Review of an antibody Fv against a DUF2508 family protein

The starting design is an antibody Fv of 227 residues that lies across the helices of a DUF2508 family protein from Anaerotruncus colihominis.

Target sequence: MFKSRQKGKEHMNISTLECIHKLLKDKTEEINKKEREAQKLLYELQESDTADESLIKKQETIANAYEKYYIKLVRALNDFVDQDW

Starting design: VH: DVQLKQSGSSLVQPSQSLSVTCTVSGFSLTSHHIHWVRQSPGKGLEWLGVIWRTGDTDYNAAFISRLSITKDNSKSQVFFKMNSLQARDTAIYYCARSGYGRSGRSGMDYWGQGTSVTVSS VL: DIQVTQTPSSLSASLGGKVTITCKTSQDVDIFLAWYQHKPGKGPRLLIHYTRYLEPGIPSRFSGSGSGRDYSFSISNLEPEDIATYYCLQLDSPPTFGGGTKLEIK

Folding the sequences together gives this model.
Amino acid sequence: MFKSRQKGKEHMNISTLECIHKLLKDKTEEINKKEREAQKLLYELQESDTADESLIKKQETIANAYEKYYIKLVRALNDFVDQDW
Amino acid sequence: DVQLKQSGSSLVQPSQSLSVTCTVSGFSLTSHHIHWVRQSPGKGLEWLGVIWRTGDTDYNAAFISRLSITKDNSKSQVFFKMNSLQARDTAIYYCARSGYGRSGRSGMDYWGQGTSVTVSS
Amino acid sequence: DIQVTQTPSSLSASLGGKVTITCKTSQDVDIFLAWYQHKPGKGPRLLIHYTRYLEPGIPSRFSGSGSGRDYSFSISNLEPEDIATYYCLQLDSPPTFGGGTKLEIK
């Protein structure tokens, strides 16, 4: 297998690095927005007279999952920015 | 609309206790943590403690012997009590809500208006 | 407890200029560092969460960076409303504020 097929640093150019950076930033912002929306819905369910405990627990799980993955994306973006390219 | 409203200013004699009530609206105390922070002249901001959405508490080690935070979820109220006040405790005391997210590590996004506390000599 | 050393304690800068404030922590606090603006007579205002992410409504001339134990906050294109005291806050453990940086515009 040639090194060029592994997409090593020798073949990466500035526009490719800028593209990867933008994709990470955009996805991180998307997941942050979804987390905030999920927390807002959880609050609305908790204040509702009609929502049962099962539905509230499901929404808690969704909100927790978005928060967990938002933190993971922030770490990945920081690692990308800190990497010596 | 998210709001945190605090009980008013206090003049406290040395060695007496401070009590501040933080009444919240626009969110549930079961979904957010409430922190207490003070701002003293010349010292800036100082974190005092937190009551977690679960009702558990954590306190700044320097204050743990004289600080108590409790809440009533049904009344949307958080109660801050600090004993044995001295002149150095003259400050503005704030309650503040944790940001979105259950971990509470994204910061404190909404703050009360502050309660000015003066400890007289 | 995690100690936070914020420098400088005060700054003077010109309108349109750029300033940088540093916080050093005694332990790795990962991404869990926030930046606040505090003006007299008001409660503190959260500017940045998780080291670098702007809160809704905060202008892009505010920025944050850092990792591990070393964190930086910058304001570019300084405006008169930026006169304030700025604080970092670590939230990995029991929260600890930095000592603050008073910013004046000359």

Every structure and outcome here is predicted by computation, and none is measured. Numbering is sequential along each chain and follows no antibody scheme.

Light-chain I31, F32, Y50 and Y53 cover a hydrophobic patch around target Y70, I71 and V74. On its flanks, light-chain D30 and E55 form salt bridges with target R75 and R36, respectively. In CDR-H3, heavy-chain Y100 rests against target Q39, while heavy-chain R102 and S103 hydrogen-bond to target E67. CDR-H1 meets target Y43. Each design below is made from, and compared with, the best so far, called the parent sequence.

Design 1. The mutations are heavy-chain T to E at position 30 and G to K at 101, with light-chain R to D at 52. The old residues lightly contact the target: T30 at Q46, G101 at E35, Q39 and E67, and R52 at N78 and V81. The design scores below the parent sequence and is dropped. It has no reliable placement on the target, so contacts cannot show which mutation is responsible.

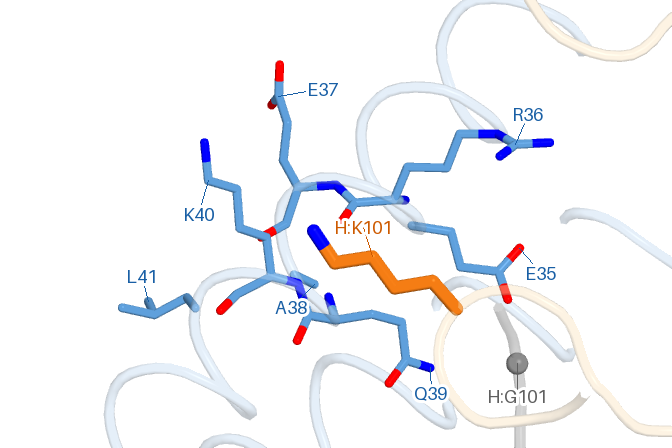
Heavy-chain G to K at 101, laid onto the parent pose near target E35, R36 and Q39, with the old residue gray, the new one orange and the target blue. These views use one predicted model apiece and draw its polar contacts as dashes; only those that persist from model to model count as bonds in the text.

Design 2. Light-chain F to Y at position 32 alters a CDR-L1 ring that leans on target I71. It scores about level with the parent sequence, which stays. The new hydroxyl hydrogen-bonds to target R75, apparently an even trade for the hydrophobic contact.

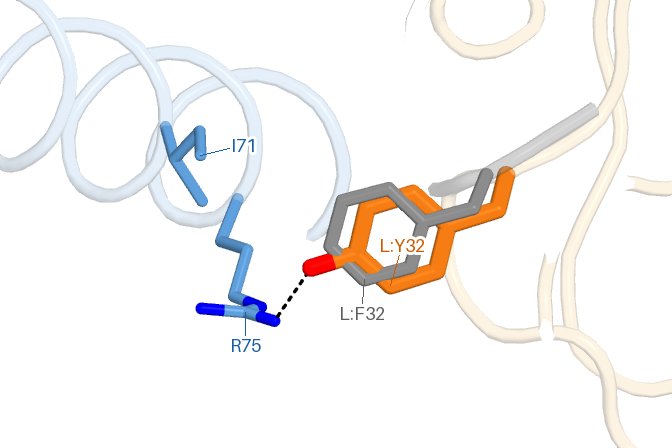
Light-chain F to Y at 32, with target I71 and R75.

Design 3. Heavy-chain S to K at position 31 and Y to D at 100 come with light-chain D to Q at 30. S31 grazes target Q46, Y100 rests on target Q39, and D30 pairs with target R75. The result scores below the parent sequence and is set aside. Its pose is uncertain. Removing the charge opposite R75 may contribute, but that mutation is not isolated.

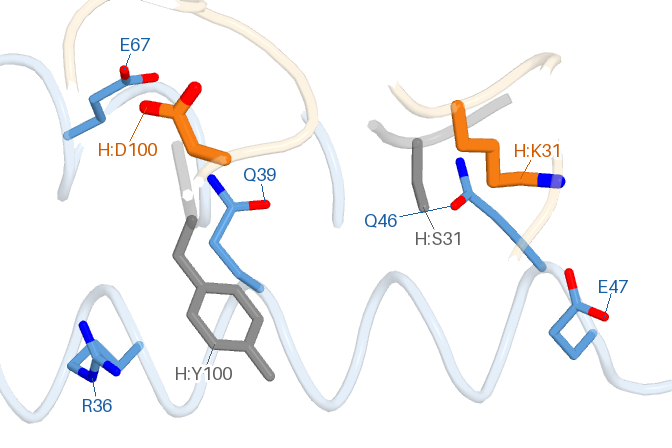
Heavy-chain Y to D at 100 and S to K at 31, with target R36, Q39, Q46 and E67.

Design 4. Light-chain Y to W at position 53 changes a CDR-L2 residue lying against target T28 and V74. This design scores above the parent sequence and replaces it. Tryptophan keeps those contacts and also reaches target E29 and L77, so the larger ring probably helps by covering more surface at the edge of the hydrophobic patch.

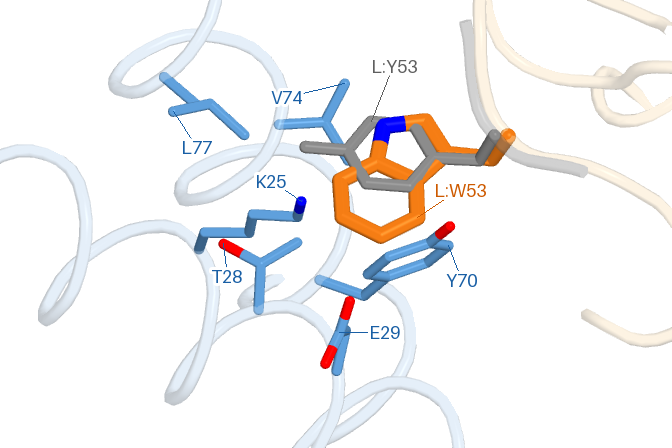
Light-chain Y to W at 53, with target T28, E29, V74 and L77.

Design 5. Heavy-chain Y to F at position 100 joins light-chain D to G at 30 and E to A at 55. Y100 now lies against target R36 and Q39, while D30 and E55 pair with target R75 and R36. The design scores far below the parent sequence and is discarded. No dependable pose emerges. Stripping out the acidic partners of these arginines is a plausible cause, though the mutations cannot be separated.

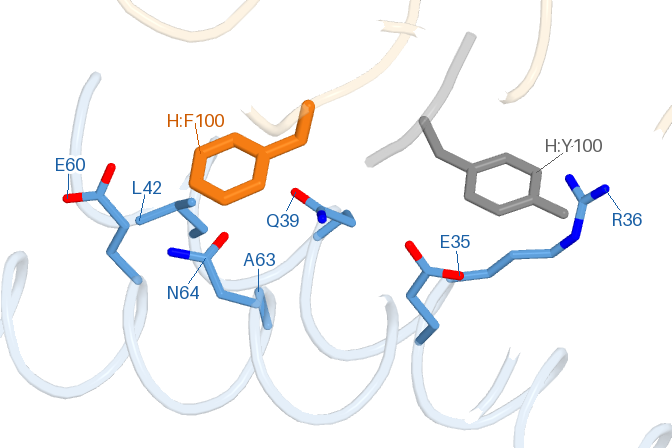
Heavy-chain Y to F at 100, laid onto the parent pose near target E35, R36 and Q39.

Design 6. Heavy-chain R to Y at position 102 replaces a CDR-H3 residue that sits against target N64 and makes a backbone hydrogen bond to target E67. It scores about the same as the parent sequence and is not kept. Tyrosine preserves both interactions, which suggests that neither needs a positive charge.

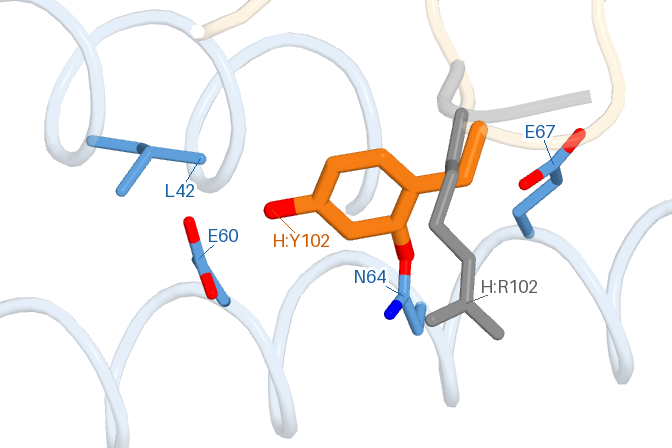
Heavy-chain R to Y at 102, with target E60, N64 and E67.

Design 7. Heavy-chain S to T at position 31 adds a methyl group where CDR-H1 brushes target Y43 and Q46. The design scores on a par with the parent sequence, so serine stays. Threonine settles against target L42, a contact seemingly too modest to matter.

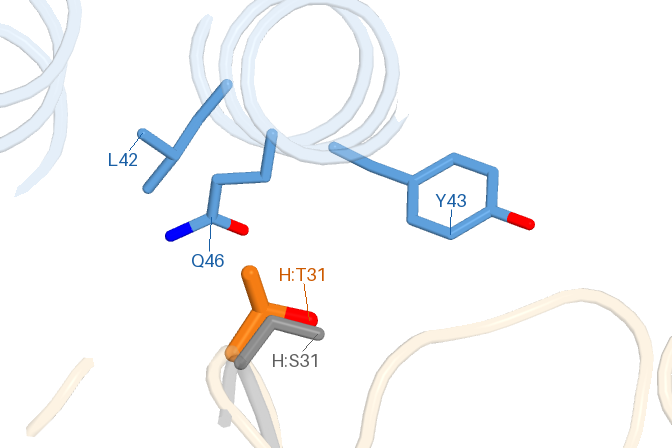
Heavy-chain S to T at 31, with target L42, Y43 and Q46.

Design 8. Heavy-chain G to P at position 101 affects a CDR-H3 residue in faint contact with target E35, Q39 and E67. It scores far below the parent sequence and is dropped. The Fv cannot be placed with confidence. Proline restricts the backbone, and with these neighbouring residues the loop may be unable to accommodate that.

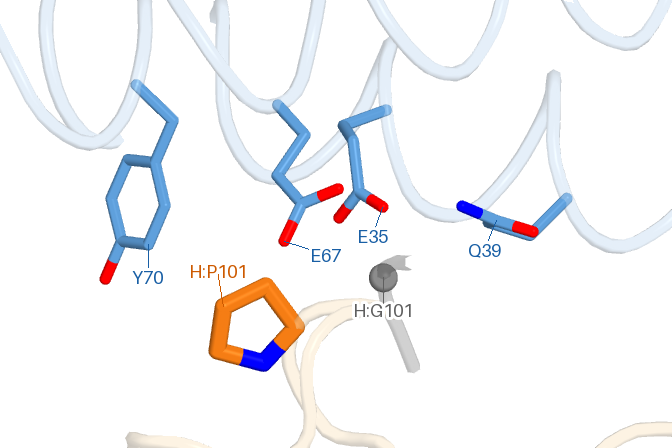
Heavy-chain G to P at 101, with target E35, Q39, E67 and Y70.

Design 9. Heavy-chain G to A at position 104 changes a CDR-H3 residue that only skims target E67. The design scores far below the parent sequence, and glycine stays. There is no trustworthy pose to explain this. The loop may need a backbone turn that favors glycine, or may lack room for a side chain.

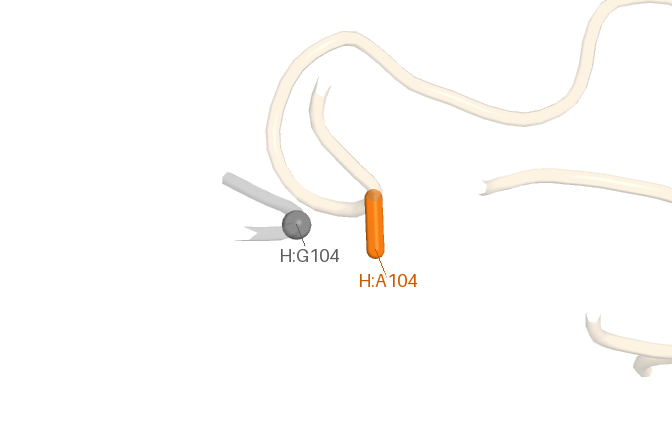
Heavy-chain G to A at 104, with no target residue near enough to draw.

Design 10. Heavy-chain S to R at position 31 and R to Y at 105 accompany light-chain D to N at 30. S31 brushes target Y43 and Q46, R105 has no lasting target contact, and D30 pairs with target R75. This combination scores far below the parent sequence and is dropped. Its placement is unresolved. Asparagine resembles aspartate in shape but cannot form the salt bridge, a possible cost alongside the heavy-chain mutations.

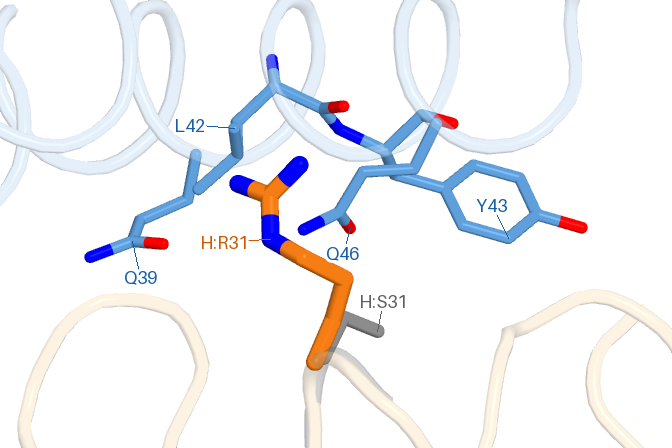
Heavy-chain S to R at 31, laid onto the parent pose near target L42, Y43 and Q46.

Design 11. Heavy-chain Y to S at position 100 removes the ring lying against target R36 and Q39. It scores about even with the parent sequence and is not adopted. Serine only grazes target E35, Q39 and E67, so the ring's packing appears to bring little net benefit.

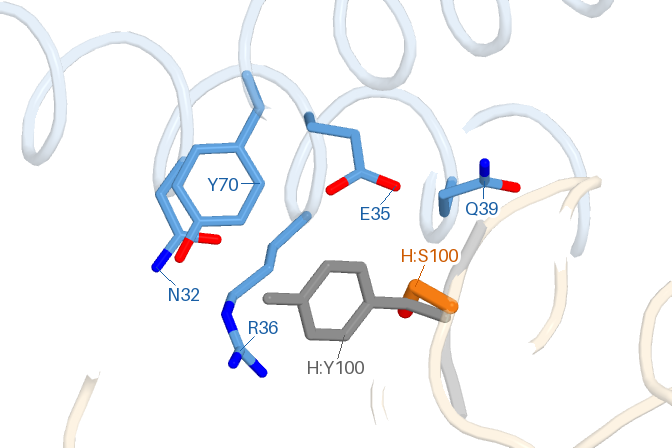
Heavy-chain Y to S at 100, with target E35, R36 and Q39.

Design 12. Heavy-chain H to Y at position 32 and Y to G at 100 come with light-chain W to M at 53. H32 has no consistent target contact, Y100 rests on target R36 and Q39, and W53 covers target T28, E29, V74 and L77. The design scores far above the parent sequence, and all three mutations carry forward. Heavy-chain G100 makes a backbone hydrogen bond to target Q39, which heavy-chain Y32 just reaches, and light-chain M53 fits against target T28, Y70 and V74. Elsewhere, light-chain R52 gains packing against target L77 and N78, while heavy-chain S28 leaves target Y43. A slimmer loop and a flexible methionine may let the Fv seat better, but no single mutation can take the credit.

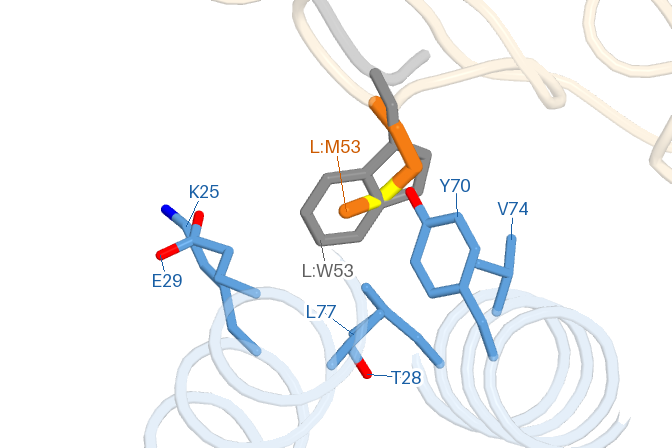
Light-chain W to M at 53, with target T28, E29, Y70, V74 and L77.

Design 13. Heavy-chain S to L at position 103 is combined with light-chain D to R at 30 and R to N at 52. S103 has a backbone hydrogen bond to target E67, and D30 pairs with target R75. R52 lies along target L77, N78 and V81, hydrogen-bonding to N78. The result scores far below the parent sequence and is discarded. Its pose is unreliable. An arginine facing R75 could turn attraction into repulsion, although the other mutations may also matter.

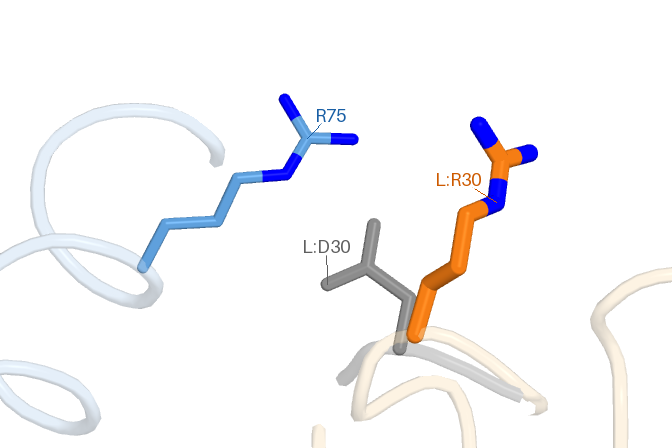
Light-chain D to R at 30, laid onto the parent pose beside target R75.

Design 14. The mutations are heavy-chain S to P at position 31, G to S at 101 and G to R at 104. S31 now hydrogen-bonds to target Q46, G101 skims target Q39, N64 and E67, and G104 just reaches E67. The design scores far below the parent sequence and is set aside. Heavy-chain P31 and S28 lean on target Y43, and light-chain D30 gains packing against target R75, but heavy-chain S101 and R104 make only marginal contact. Heavy-chain R102 loses its backbone hydrogen bond to target E67, suggesting a displaced CDR-H3.

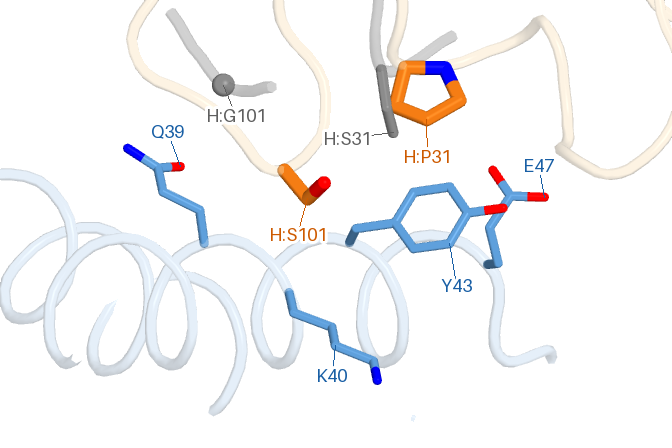
Heavy-chain G to S at 101 and S to P at 31, with the parent laid onto the new pose near target Q39 and Y43.

Design 15. Heavy-chain R to Y at position 102 joins light-chain F to Y at 32 and L to A at 91. R102 contacts target N64 and E67, F32 now only grazes target R75, and L91 in CDR-L3 has no stable target contact. The design scores about level with the parent sequence, which stays. Heavy-chain Y102 keeps the backbone bond to target E67 and lies against it, and light-chain Y32 hydrogen-bonds to target R75. Light-chain A91 remains unengaged, while light-chain I31 loses target I71. The gains and losses may cancel.

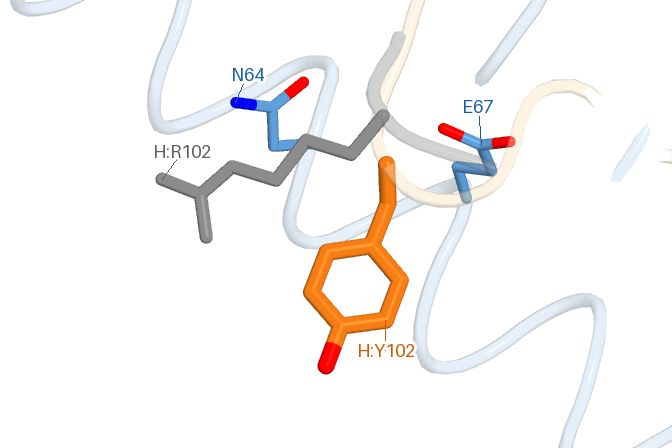
Heavy-chain R to Y at 102, with target N64 and E67.

Design 16. Heavy-chain T to V at position 30 and S to Y at 31 accompany light-chain E to D at 55. T30 brushes target Q46, S31 hydrogen-bonds to it, and E55 pairs with target R36. This design scores below the parent sequence and is dropped. Heavy-chain V30 makes no lasting contact, but Y31 beside it both bonds to and rests against target Q46, and light-chain D55 keeps the salt bridge. The contacts do not explain the decline.

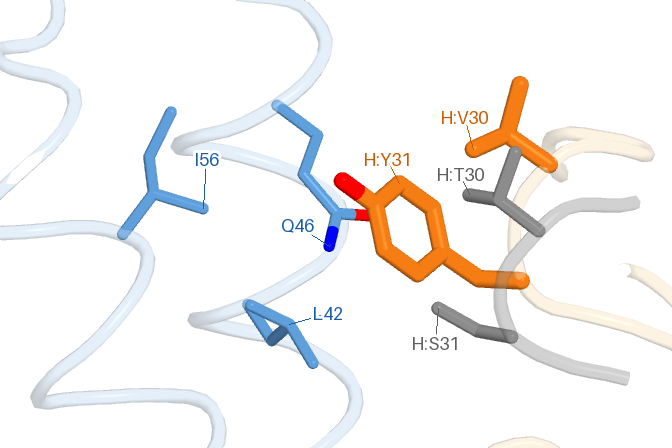
Heavy-chain S to Y at 31 and T to V at 30, with target L42, Q46 and I56.

Design 17. Heavy-chain S to T at position 31 now replaces a serine that hydrogen-bonds to target Q46. It scores about the same as the parent sequence and is not kept. Threonine makes only glancing contact with target L42 and Q46, so that hydrogen bond probably contributes little.

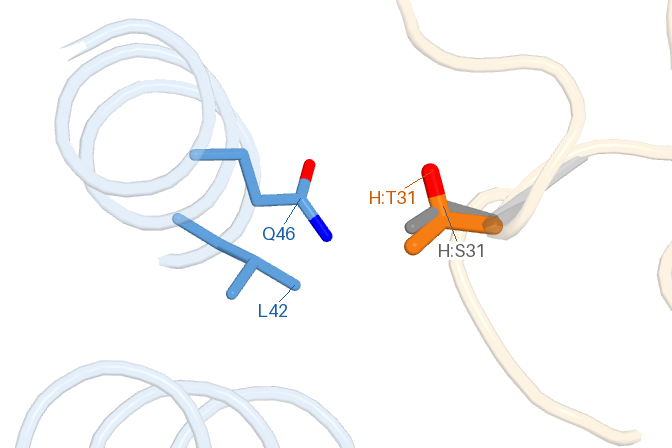
Heavy-chain S to T at 31, with target L42 and Q46.

Design 18. Heavy-chain G to P at position 101 and R to Y at 102 come with light-chain R to L at 52. G101 skims target Q39, N64 and E67, R102 contacts target N64 and E67, and R52 lies along target L77, N78 and V81. The design scores above the parent sequence and replaces it. Heavy-chain P101 rests on target Q39, and heavy-chain Y102 lies against target N64 and E67 with the backbone bond intact. Light-chain L52 covers target L77 and N78, and light-chain G66 gains a backbone hydrogen bond to N78. Light-chain I31 loses target I71, and light-chain E55 and P56 lose target R36. Proline at 101, costly alone in design 8, may be accommodated because a flexible glycine now precedes it, or the accompanying mutations may outweigh its cost.

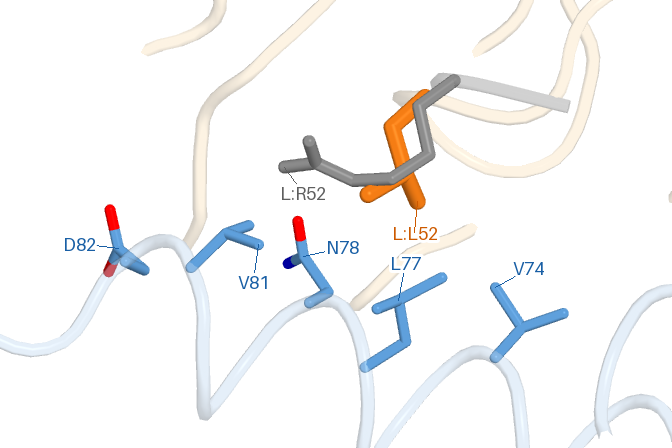
Light-chain R to L at 52, with target V74, L77, N78 and V81.

Design 18 is the best overall, scoring far above the starting design with a confidently predicted interface. It differs from the start by heavy-chain Y32, G100, P101 and Y102 and light-chain L52 and M53.

Final design: VH: DVQLKQSGSSLVQPSQSLSVTCTVSGFSLTSYHIHWVRQSPGKGLEWLGVIWRTGDTDYNAAFISRLSITKDNSKSQVFFKMNSLQARDTAIYYCARSGGPYSGRSGMDYWGQGTSVTVSS VL: DIQVTQTPSSLSASLGGKVTITCKTSQDVDIFLAWYQHKPGKGPRLLIHYTLMLEPGIPSRFSGSGSGRDYSFSISNLEPEDIATYYCLQLDSPPTFGGGTKLEIK

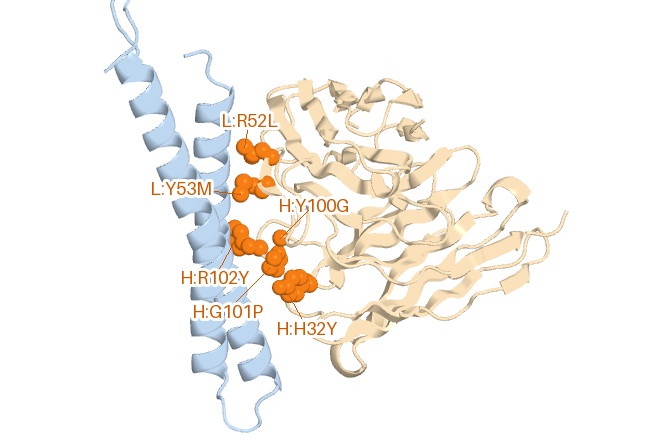
The whole final complex, with the target pale blue, the binder pale orange and side chains that differ from the start as orange spheres.

The predictions favor a binder that covers target Y70, I71, V74 and L77 with nonpolar or aromatic side chains, here light-chain I31, F32, Y50, L52 and M53. Tryptophan at light-chain 53 is the only mutation that helps on its own, while methionine there and leucine at 52 are supported only in combinations. Around the patch, light-chain H49, G66 and S67 supply hydrogen bonds to target Y70, N78 and D82, respectively. Aspartate at light-chain 30 is worth keeping opposite target R75: every design that replaces it scores below its parent sequence, although each also carries other mutations. The salt bridge to target R36 appears dispensable in the final design.

On the heavy-chain side, the predictions favor backbone hydrogen bonds from positions 102 and 103 to target E67, with arginine or tyrosine at 102 and serine at 103. Heavy-chain R53 adds a salt bridge to target E60. Heavy-chain 100 can be small, and serine or threonine suffices at heavy-chain 31. The changes to avoid are a side chain at heavy-chain 104, proline at heavy-chain 101 without the mutations that accompany it in the final design, and a neutral or positive residue at light-chain 30.